Nanobody substitutions against a SUF system NifU family Fe-S cluster assembly protein

The target was the SUF system NifU family Fe-S cluster assembly protein from Candidatus Woesearchaeota.

Target sequence: MEEIYKENIIDHYKNPRNKREMTSADVVSKEHNPLCGDEVTMYFKVDNGTITEVSFTGEGCAISQAAVSLLTDLIKGKKIEEIKKLPAETVLELLGIQISHTRIRCALLGLKTIHNGFRDR

Starting nanobody, numbered sequentially along the chain: QVQLQESGGGLVQPGGSLRLSCAASGDTSRISTMGWYRQAPGHQRELVAVKGRYLPPIYTESVKGRFTISRDNARKMVYLQMNSLKPEDTAVYYCNAVIFLYSESYTGKYDYWGQGTQVTVSS

Predicted starting complex, target first:
């Protein structure tokens, strides 16, 4: 059971989806985790309230990078109104394993980046 | 707190079909994923199928194309449609639900299990 989720995390870390810069992004949002130094920049194209393209760059641990990779696959094609409401439990479900309290900020870095990018929209 | 009750198991011939049902009660709005596991005598419990809220279902390789998991959120049910059954599918099938908890001071993953329902594929 957990082995499938751990393999999925490793896959998203080693073969990240949507990891690239986007030079013509409508929204660019950057966050870092000051406790561990992880950082993520996310790029979005938006059309009529819908996320049409999403990508990210950055450096971090396997948990943070896999979480961002999974999030980009989840939110592609979604409405801004939906992604603004995504709770932290969404990320835990995507990762599928128990995340310790000391690692939770790594896991949530991508979600924080999304929420900050669309806070005023 | 979640309680799960399976039904729909039984004896069936090879090539036959069964539909397992699982009724969830308690705090069902907090359930992240639901799934089906199975355990044959002398073997470890293994994943059969799992469905979360956001992504497509995941199936173990041996059941792909034959089994379909589905959820009915209004009735708080999860189903496993099992087609083209083989003797190797003989096992006790368990319903599973997972709740992830998050707060500023706590994270948790909690599994809830049903009692199991026997599926026997034999001529």
């Amino acid at each position: 059971m957990e082995e499938i989720y751990k393999e999925n995390i490793i896959d998203h870390y080693k073969n990240p989806r949507n990891k690239r810069e986007m030079t013509s992004a409508d929204v660019v949002s950057k966050e870092h985790n000051p406790l561990c130094g992880d950082e993520v920049t996310m790029y979005f194209k938006v059309d009529n309230g819908t996320i049409t393209e999403v990508s990210f760059t950055g450096e971090g641990c396997a948990i943070s990078q896999a979480a961002v990779s999974l999030l980009t696959d989840l939110i592609k094609g979604k409405k801004i109104e939906e992604i603004k409401k995504l709770p932290a439990e969404t990320v835990l479900e995507l990762l599928g394993i128990q995340i310790s309290h000391t690692r939770i900020r790594c896991a949530l870095l991508g979600l924080k980046t999304i929420h900050n990018g669309f806070r005023d929209r | 707190q979640v309680q799960l009750q399976e039904s729909g198991g039984g004896l069936v011939q090879p090539g036959g079909s069964l539909r397992l049902s699982c009724a969830a009660s308690g705090d069902t709005s907090r359930i992240s994923t639901m799934g089906w596991y199975r355990q044959a005598p002398g073997h470890q419990r293994e994943l059969v199928a799992v469905k979360g809220r956001y992504l497509p279902p995941i199936y173990t390789e041996s059941v792909k194309g034959r089994f379909t998991i589905s959820r009915d959120n209004a009735r708080k049910m999860v189903y496993l449609q099992m087609n083209s059954l083989k003797p190797e599918d003989t096992a006790v099938y368990y319903c599973n639900a997972v709740i992830f908890l998050y707060s500023e001071s706590y994270t948790g993953k909690y599994d809830y299990w049903g009692q199991g329902t026997q599926v026997t594929v034999s001529s």

All structures and binding effects here came from computation, not from experiment.

The first step, Y102F in CDR3, was predicted to bind worse. Tyr102 had rested against the target's Ala88, Glu89, Ile104 and Leu108. Phenylalanine kept Ala88 and Glu89 and reached Leu92 but let go of Ile104 and Leu108, while binder Arg53 lost its salt bridge to target Glu93. The hydroxyl may have helped orient the ring. The starting design remained the baseline.

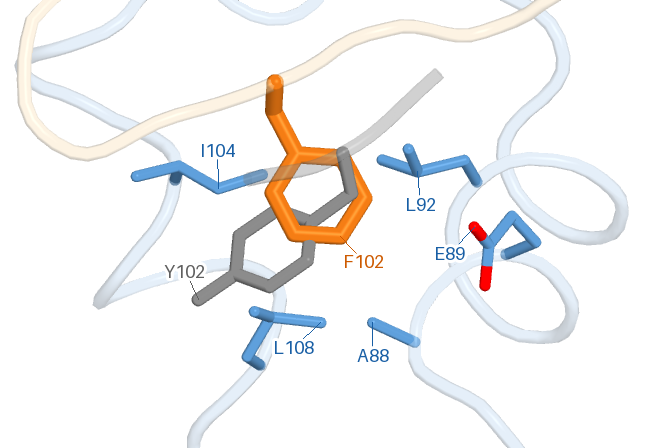
Y102F, with the old side chain gray, the new one orange, and target Ala88, Glu89, Leu92, Ile104 and Leu108 blue. The close-ups each come from a single predicted structure, whose polar contacts are dashed; the text goes by what most predictions agree on, which may be fewer bonds.

With F100P, also in CDR3, predicted binding was far weaker. Phe100 had covered the target's Leu92, Glu93 and Gly96, and the variant could not be placed reliably on the target. Proline removes the aromatic surface and constrains the backbone, and either could have been responsible.

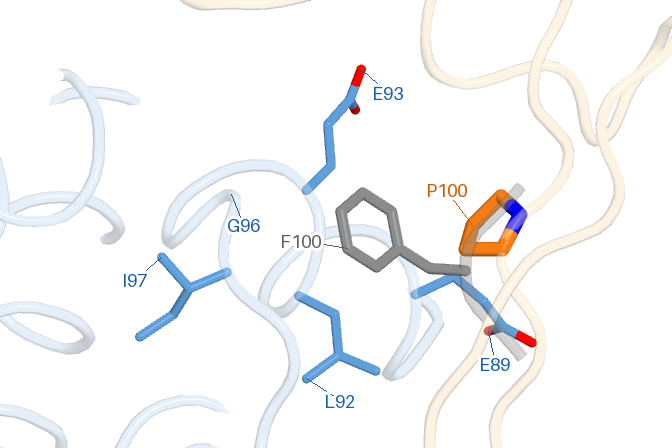
F100P beside target Glu89, Leu92, Glu93, Gly96 and Ile97.

T107I, further along CDR3, was predicted to bind better and became the baseline. Thr107 had touched target Ile104 and hydrogen bonded to the backbone of Ile99. Isoleucine gave up that bond, kept the backbone bond to target Gln98, and nestled among Leu92, Ile99, His101 and Ile104. That largely hydrophobic patch probably suited a nonpolar side chain. Binder Val50 and Leu55 also gained contact with target Tyr5 and Asp73, respectively.

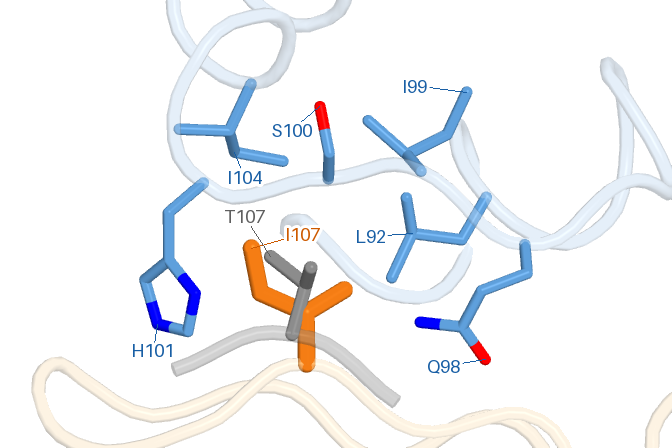
T107I among target Leu92, Gln98, Ile99, His101 and Ile104.

S105G left predicted binding about the same and was not kept. Ser105 in CDR3 had only grazed target His101, so there was little to lose. Glycine made no lasting contact, and binder Ile107 slipped off target Leu92.

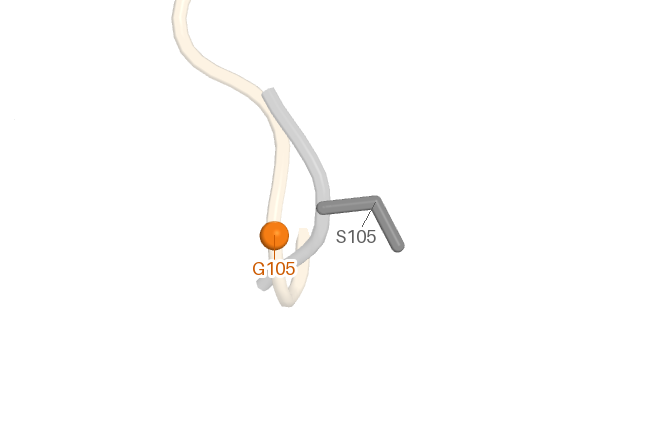
S105G, with no target residue near enough to be drawn.

R53Y/N96M/V98E/I107W made predicted binding much weaker, and no dependable complex emerged. In the baseline, Arg53 in CDR2 had held target Glu93 through a salt bridge and a backbone hydrogen bond, while binder Asn96 and Val98 had no stable target contacts. Tryptophan may have been too large for the patch around position 107, but the damage could not be assigned to any one substitution.

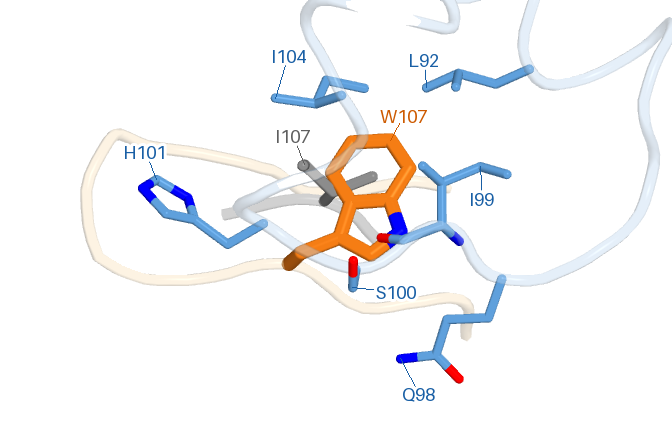
I107W among target Leu92, Gln98, Ile99, His101 and Ile104.

The next step, T33S/P57I/S105G/I107A, was predicted to bind better, and all four substitutions entered the baseline. Ala107 retained target Leu92 and Ile104 and the backbone bond to Gln98, though it no longer reached Ile99 or His101. Ser33 in CDR1 lost threonine's contact with target Glu93, position 57 in CDR2 stayed off the target, and Gly105 only skimmed it.

Elsewhere, binder Leu55 left target Asp73 and replaced binder Val50 against target Tyr5, and binder Lys109 settled against target Gln98. Smaller side chains may have let the loops seat differently, but the contacts did not single out a cause.

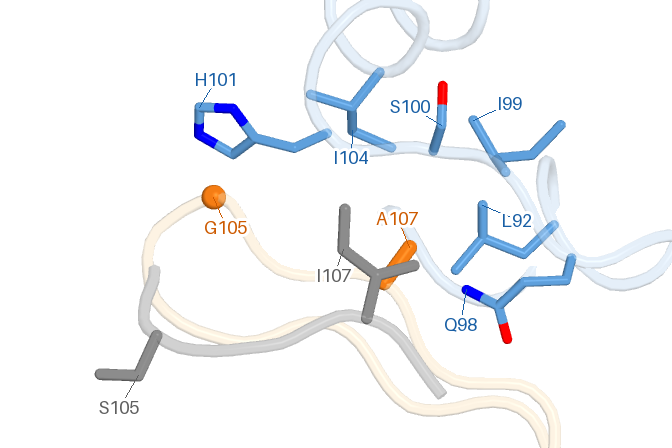
I107A and S105G near target Leu92, Gln98, Ile99, His101 and Ile104.

For V50W/R53H/N96M/K109L, predicted binding was far weaker, with no trustworthy binding arrangement. Lys109 in CDR3 had formed a salt bridge to target Glu2, hydrogen bonded to Gly96 and Gln98, and lain along Ile97. Leucine has neither its charge nor a side-chain donor, and histidine is a poor replacement for binder Arg53 opposite target Glu93. Either could have mattered, as could the other substitutions.

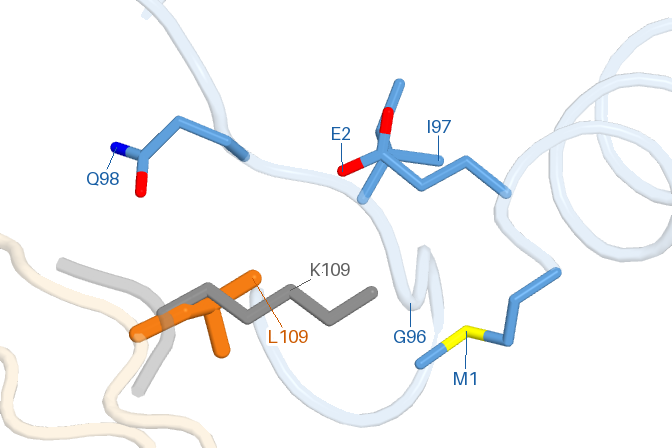
K109L, with the variant laid onto the earlier design's pose, near target Met1, Glu2, Gly96, Ile97 and Gln98.

G108E in CDR3 gave stronger predicted binding and was carried forward. Glycine and glutamate alike only brushed target Gln98, and binder Lys109 lost both its salt bridge to target Glu2 and its contact with Ile97. The contacts did not explain this gain.

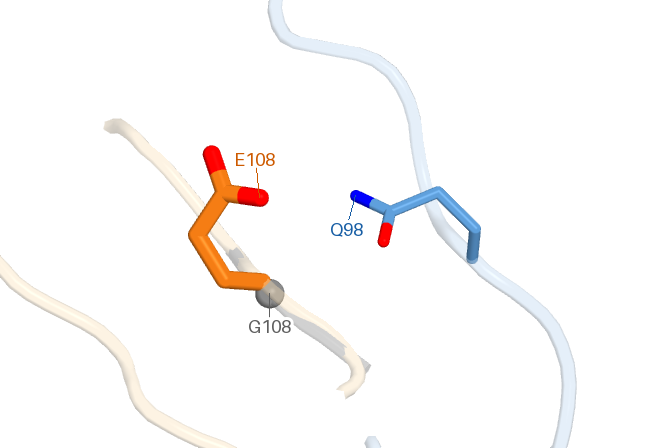
G108E next to target Gln98.

S32F in CDR1 was predicted to bind much worse. Both side chains lay against target Glu93, but the surroundings shifted. Binder Arg53 lost its backbone bond to Glu93, binder Tyr54 traded target Leu86 for Leu94, and framework Leu47 replaced Arg45 against target Met1. The bulky ring plausibly disturbed the seating of CDR2.

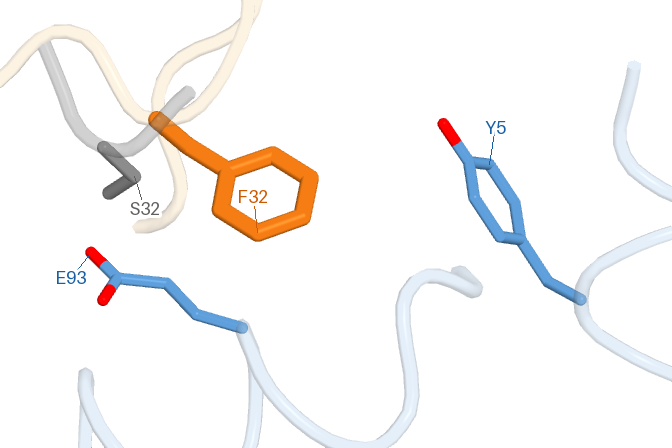
S32F with target Tyr5 and Glu93.

Predicted binding was also far weaker after G52R/R53H/Y54E/G105D. Tyr54 in CDR2 had contacted target Leu74, Leu86, Thr90 and Glu93, whereas glutamate scarcely reached Leu74. The backbone bonds from binder positions 53 to 55 to Glu93 disappeared. Binder Arg52 bonded to the Glu93 backbone, and Asp105 exchanged glycine's bond to target His101 for a salt bridge to target Arg105. These new polar contacts apparently could not offset the loosened CDR2.

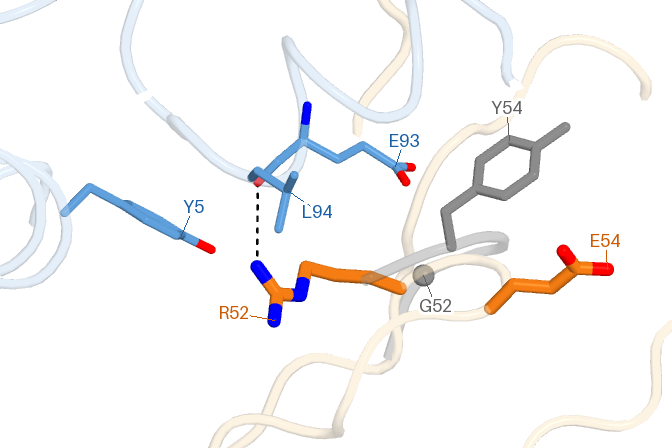
Y54E and G52R, with the old binder laid onto the new pose, near target Tyr5, Glu93 and Leu94.

The R53Y/Y54H/L101G/K109E variant was predicted to bind far worse and had no convincing placement. Binder Leu101 had been only at the fringe of target Glu89 and Leu92, but Tyr54 and Lys109 had been closely engaged. Shrinking the ring at 54 and reversing the charge at 109, near target Glu2, were plausible causes, though neither was tested alone.

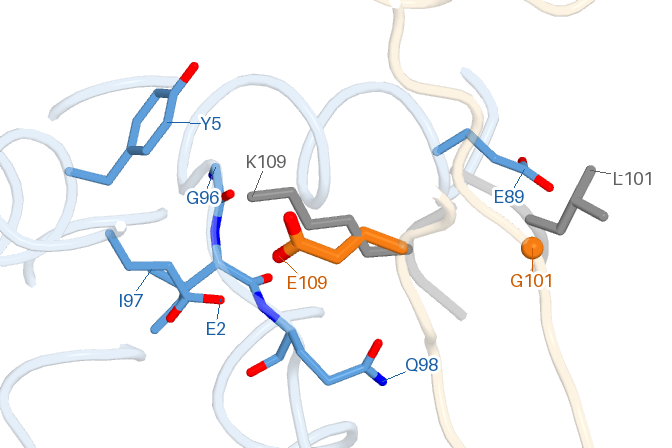
K109E and L101G, with the variant laid onto the earlier design's pose, near target Glu2, Glu89, Gly96 and Gln98.

I57P/L101I/G105R/K109R led to much weaker predicted binding. Locally, little changed: Arg105 of the binder kept the backbone bond to target His101, and Arg109 kept the bonds to target Gly96 and Gln98 but no longer lay against Gln98. Further away, framework Tyr37 and Arg45 left target Met1, and binder Tyr54 left target Leu86. Those losses may have outweighed the return of binder Arg53's salt bridge to target Glu93 and of Ala107's contact with target Ile104.

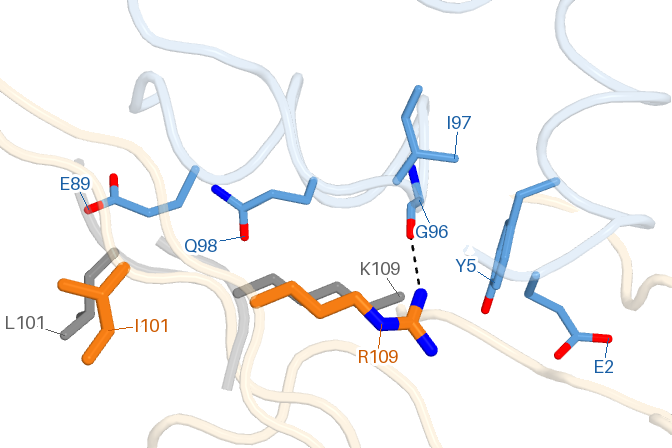
K109R and L101I near target Glu2, Glu89, Gly96, Ile97 and Gln98.

L55N in CDR2 was predicted to bind worse. Leu55 had leaned on target Glu93 and Leu94 and bonded to Glu93 through its own backbone. Asparagine still touched Leu94 but bonded to the Glu93 backbone instead. Binder Arg53 swapped its backbone bond to Glu93 for a salt bridge, while Arg45 and Tyr54 lost target Met1 and Leu86, respectively. An amide was probably a poorer partner for Leu94.

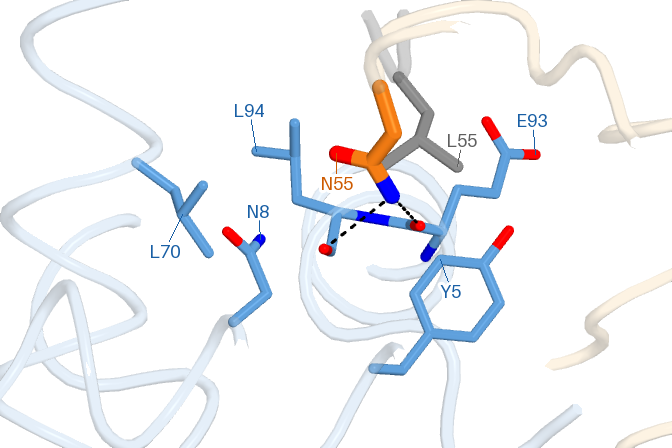
L55N among target Tyr5, Asn8, Leu70, Glu93 and Leu94.

At the same position, L55R likewise made predicted binding weaker. Arginine stretched along target Tyr5 and Leu94 and bonded to the Leu94 backbone, but gave up Glu93. Binder Arg45 and Tyr54 again lost target Met1 and Leu86. Together, these two steps suggested a preference for a hydrophobic side chain, and Leu55 stayed.

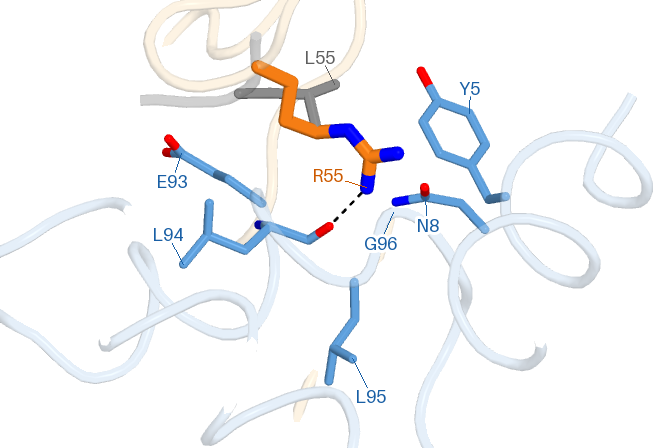
L55R among target Tyr5, Asn8, Glu93, Leu94, Leu95 and Gly96.

With S33A/I58S/A107S/E108A, the nanobody was predicted to bind far worse. Ser107 added a hydrogen bond to the backbone of target Ile99, Ser58 in CDR2 still touched target Ile4, and positions 33 and 108 stayed peripheral. However, framework Tyr37 and Arg45 came away from target Met1, and binder Arg53 again traded its backbone bond for a salt bridge. Reduced hydrophobic surface at 58 and added polarity at 107 may both have contributed.

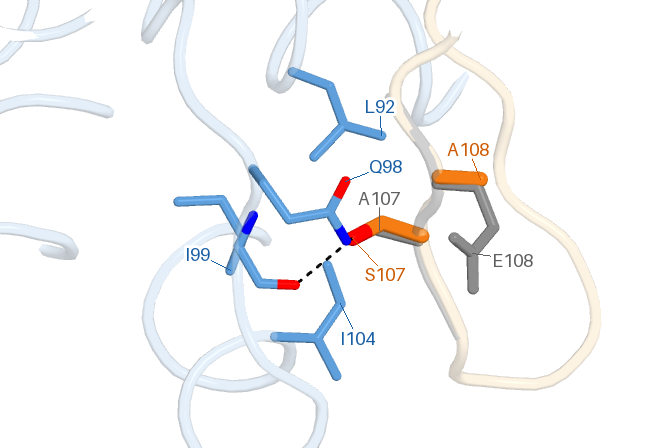
A107S and E108A beside target Leu92, Gln98, Ile99 and Ile104.

Y54R made predicted binding far weaker. Arginine kept target Thr90 and formed a salt bridge with Glu93, as did binder Arg53. But target Leu74 and Leu86 lost their partner, and the backbone bonds from binder positions 53 to 55 to Glu93 vanished. Charge pairing appeared unable to replace an aromatic ring on this leucine-lined surface.

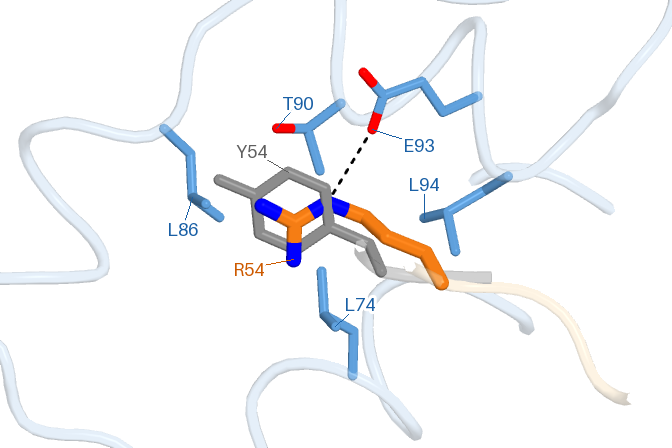
Y54R among target Leu74, Leu86, Thr90, Glu93 and Leu94.

The best design overall was the baseline reached with G108E. It carried T33S/P57I/S105G/T107A/G108E relative to the start, had a confidently modelled interface, and was predicted to bind far better than the starting nanobody.

Final sequence: QVQLQESGGGLVQPGGSLRLSCAASGDTSRISSMGWYRQAPGHQRELVAVKGRYLPIIYTESVKGRFTISRDNARKMVYLQMNSLKPEDTAVYYCNAVIFLYSEGYAEKYDYWGQGTQVTVSS

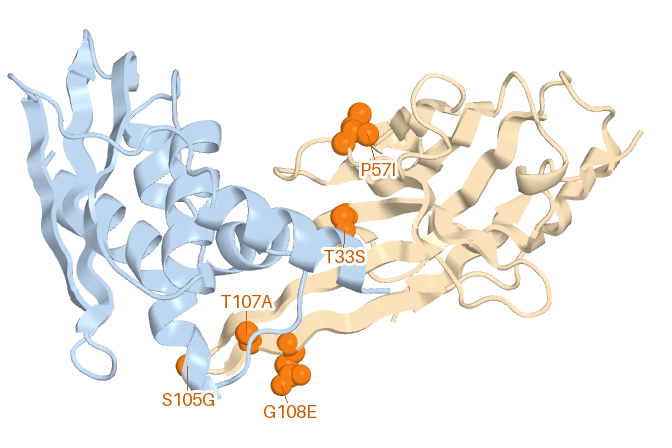
The whole final complex, with the target pale blue, the binder pale orange, and side chains that differ from the start as orange spheres.

Taken together, the predictions favored aromatic side chains around the target helix bearing Glu93: binder Tyr54 against Leu74, Leu86 and Thr90, Phe100 over Leu92 and Gly96, and Tyr102, hydroxyl included, spanning Ala88 to Leu108. They also favored hydrophobic Leu55 against target Leu94, and CDR2 backbone bonds to Glu93 over salt bridges to it. Binder position 107 did best with a small or medium nonpolar residue, and 108 with glutamate rather than glycine. Lys109 along target Gly96 and Gln98 looked worth keeping, although it was only changed in combinations, and framework contact with target Met1 dwindled in several poorer variants.

The predictions disfavored a bulky ring at binder position 32, charge at 54, polar side chains at 55 and proline at 100. New hydrogen bonds or salt bridges repeatedly failed to improve predicted binding when they came at the cost of existing packing.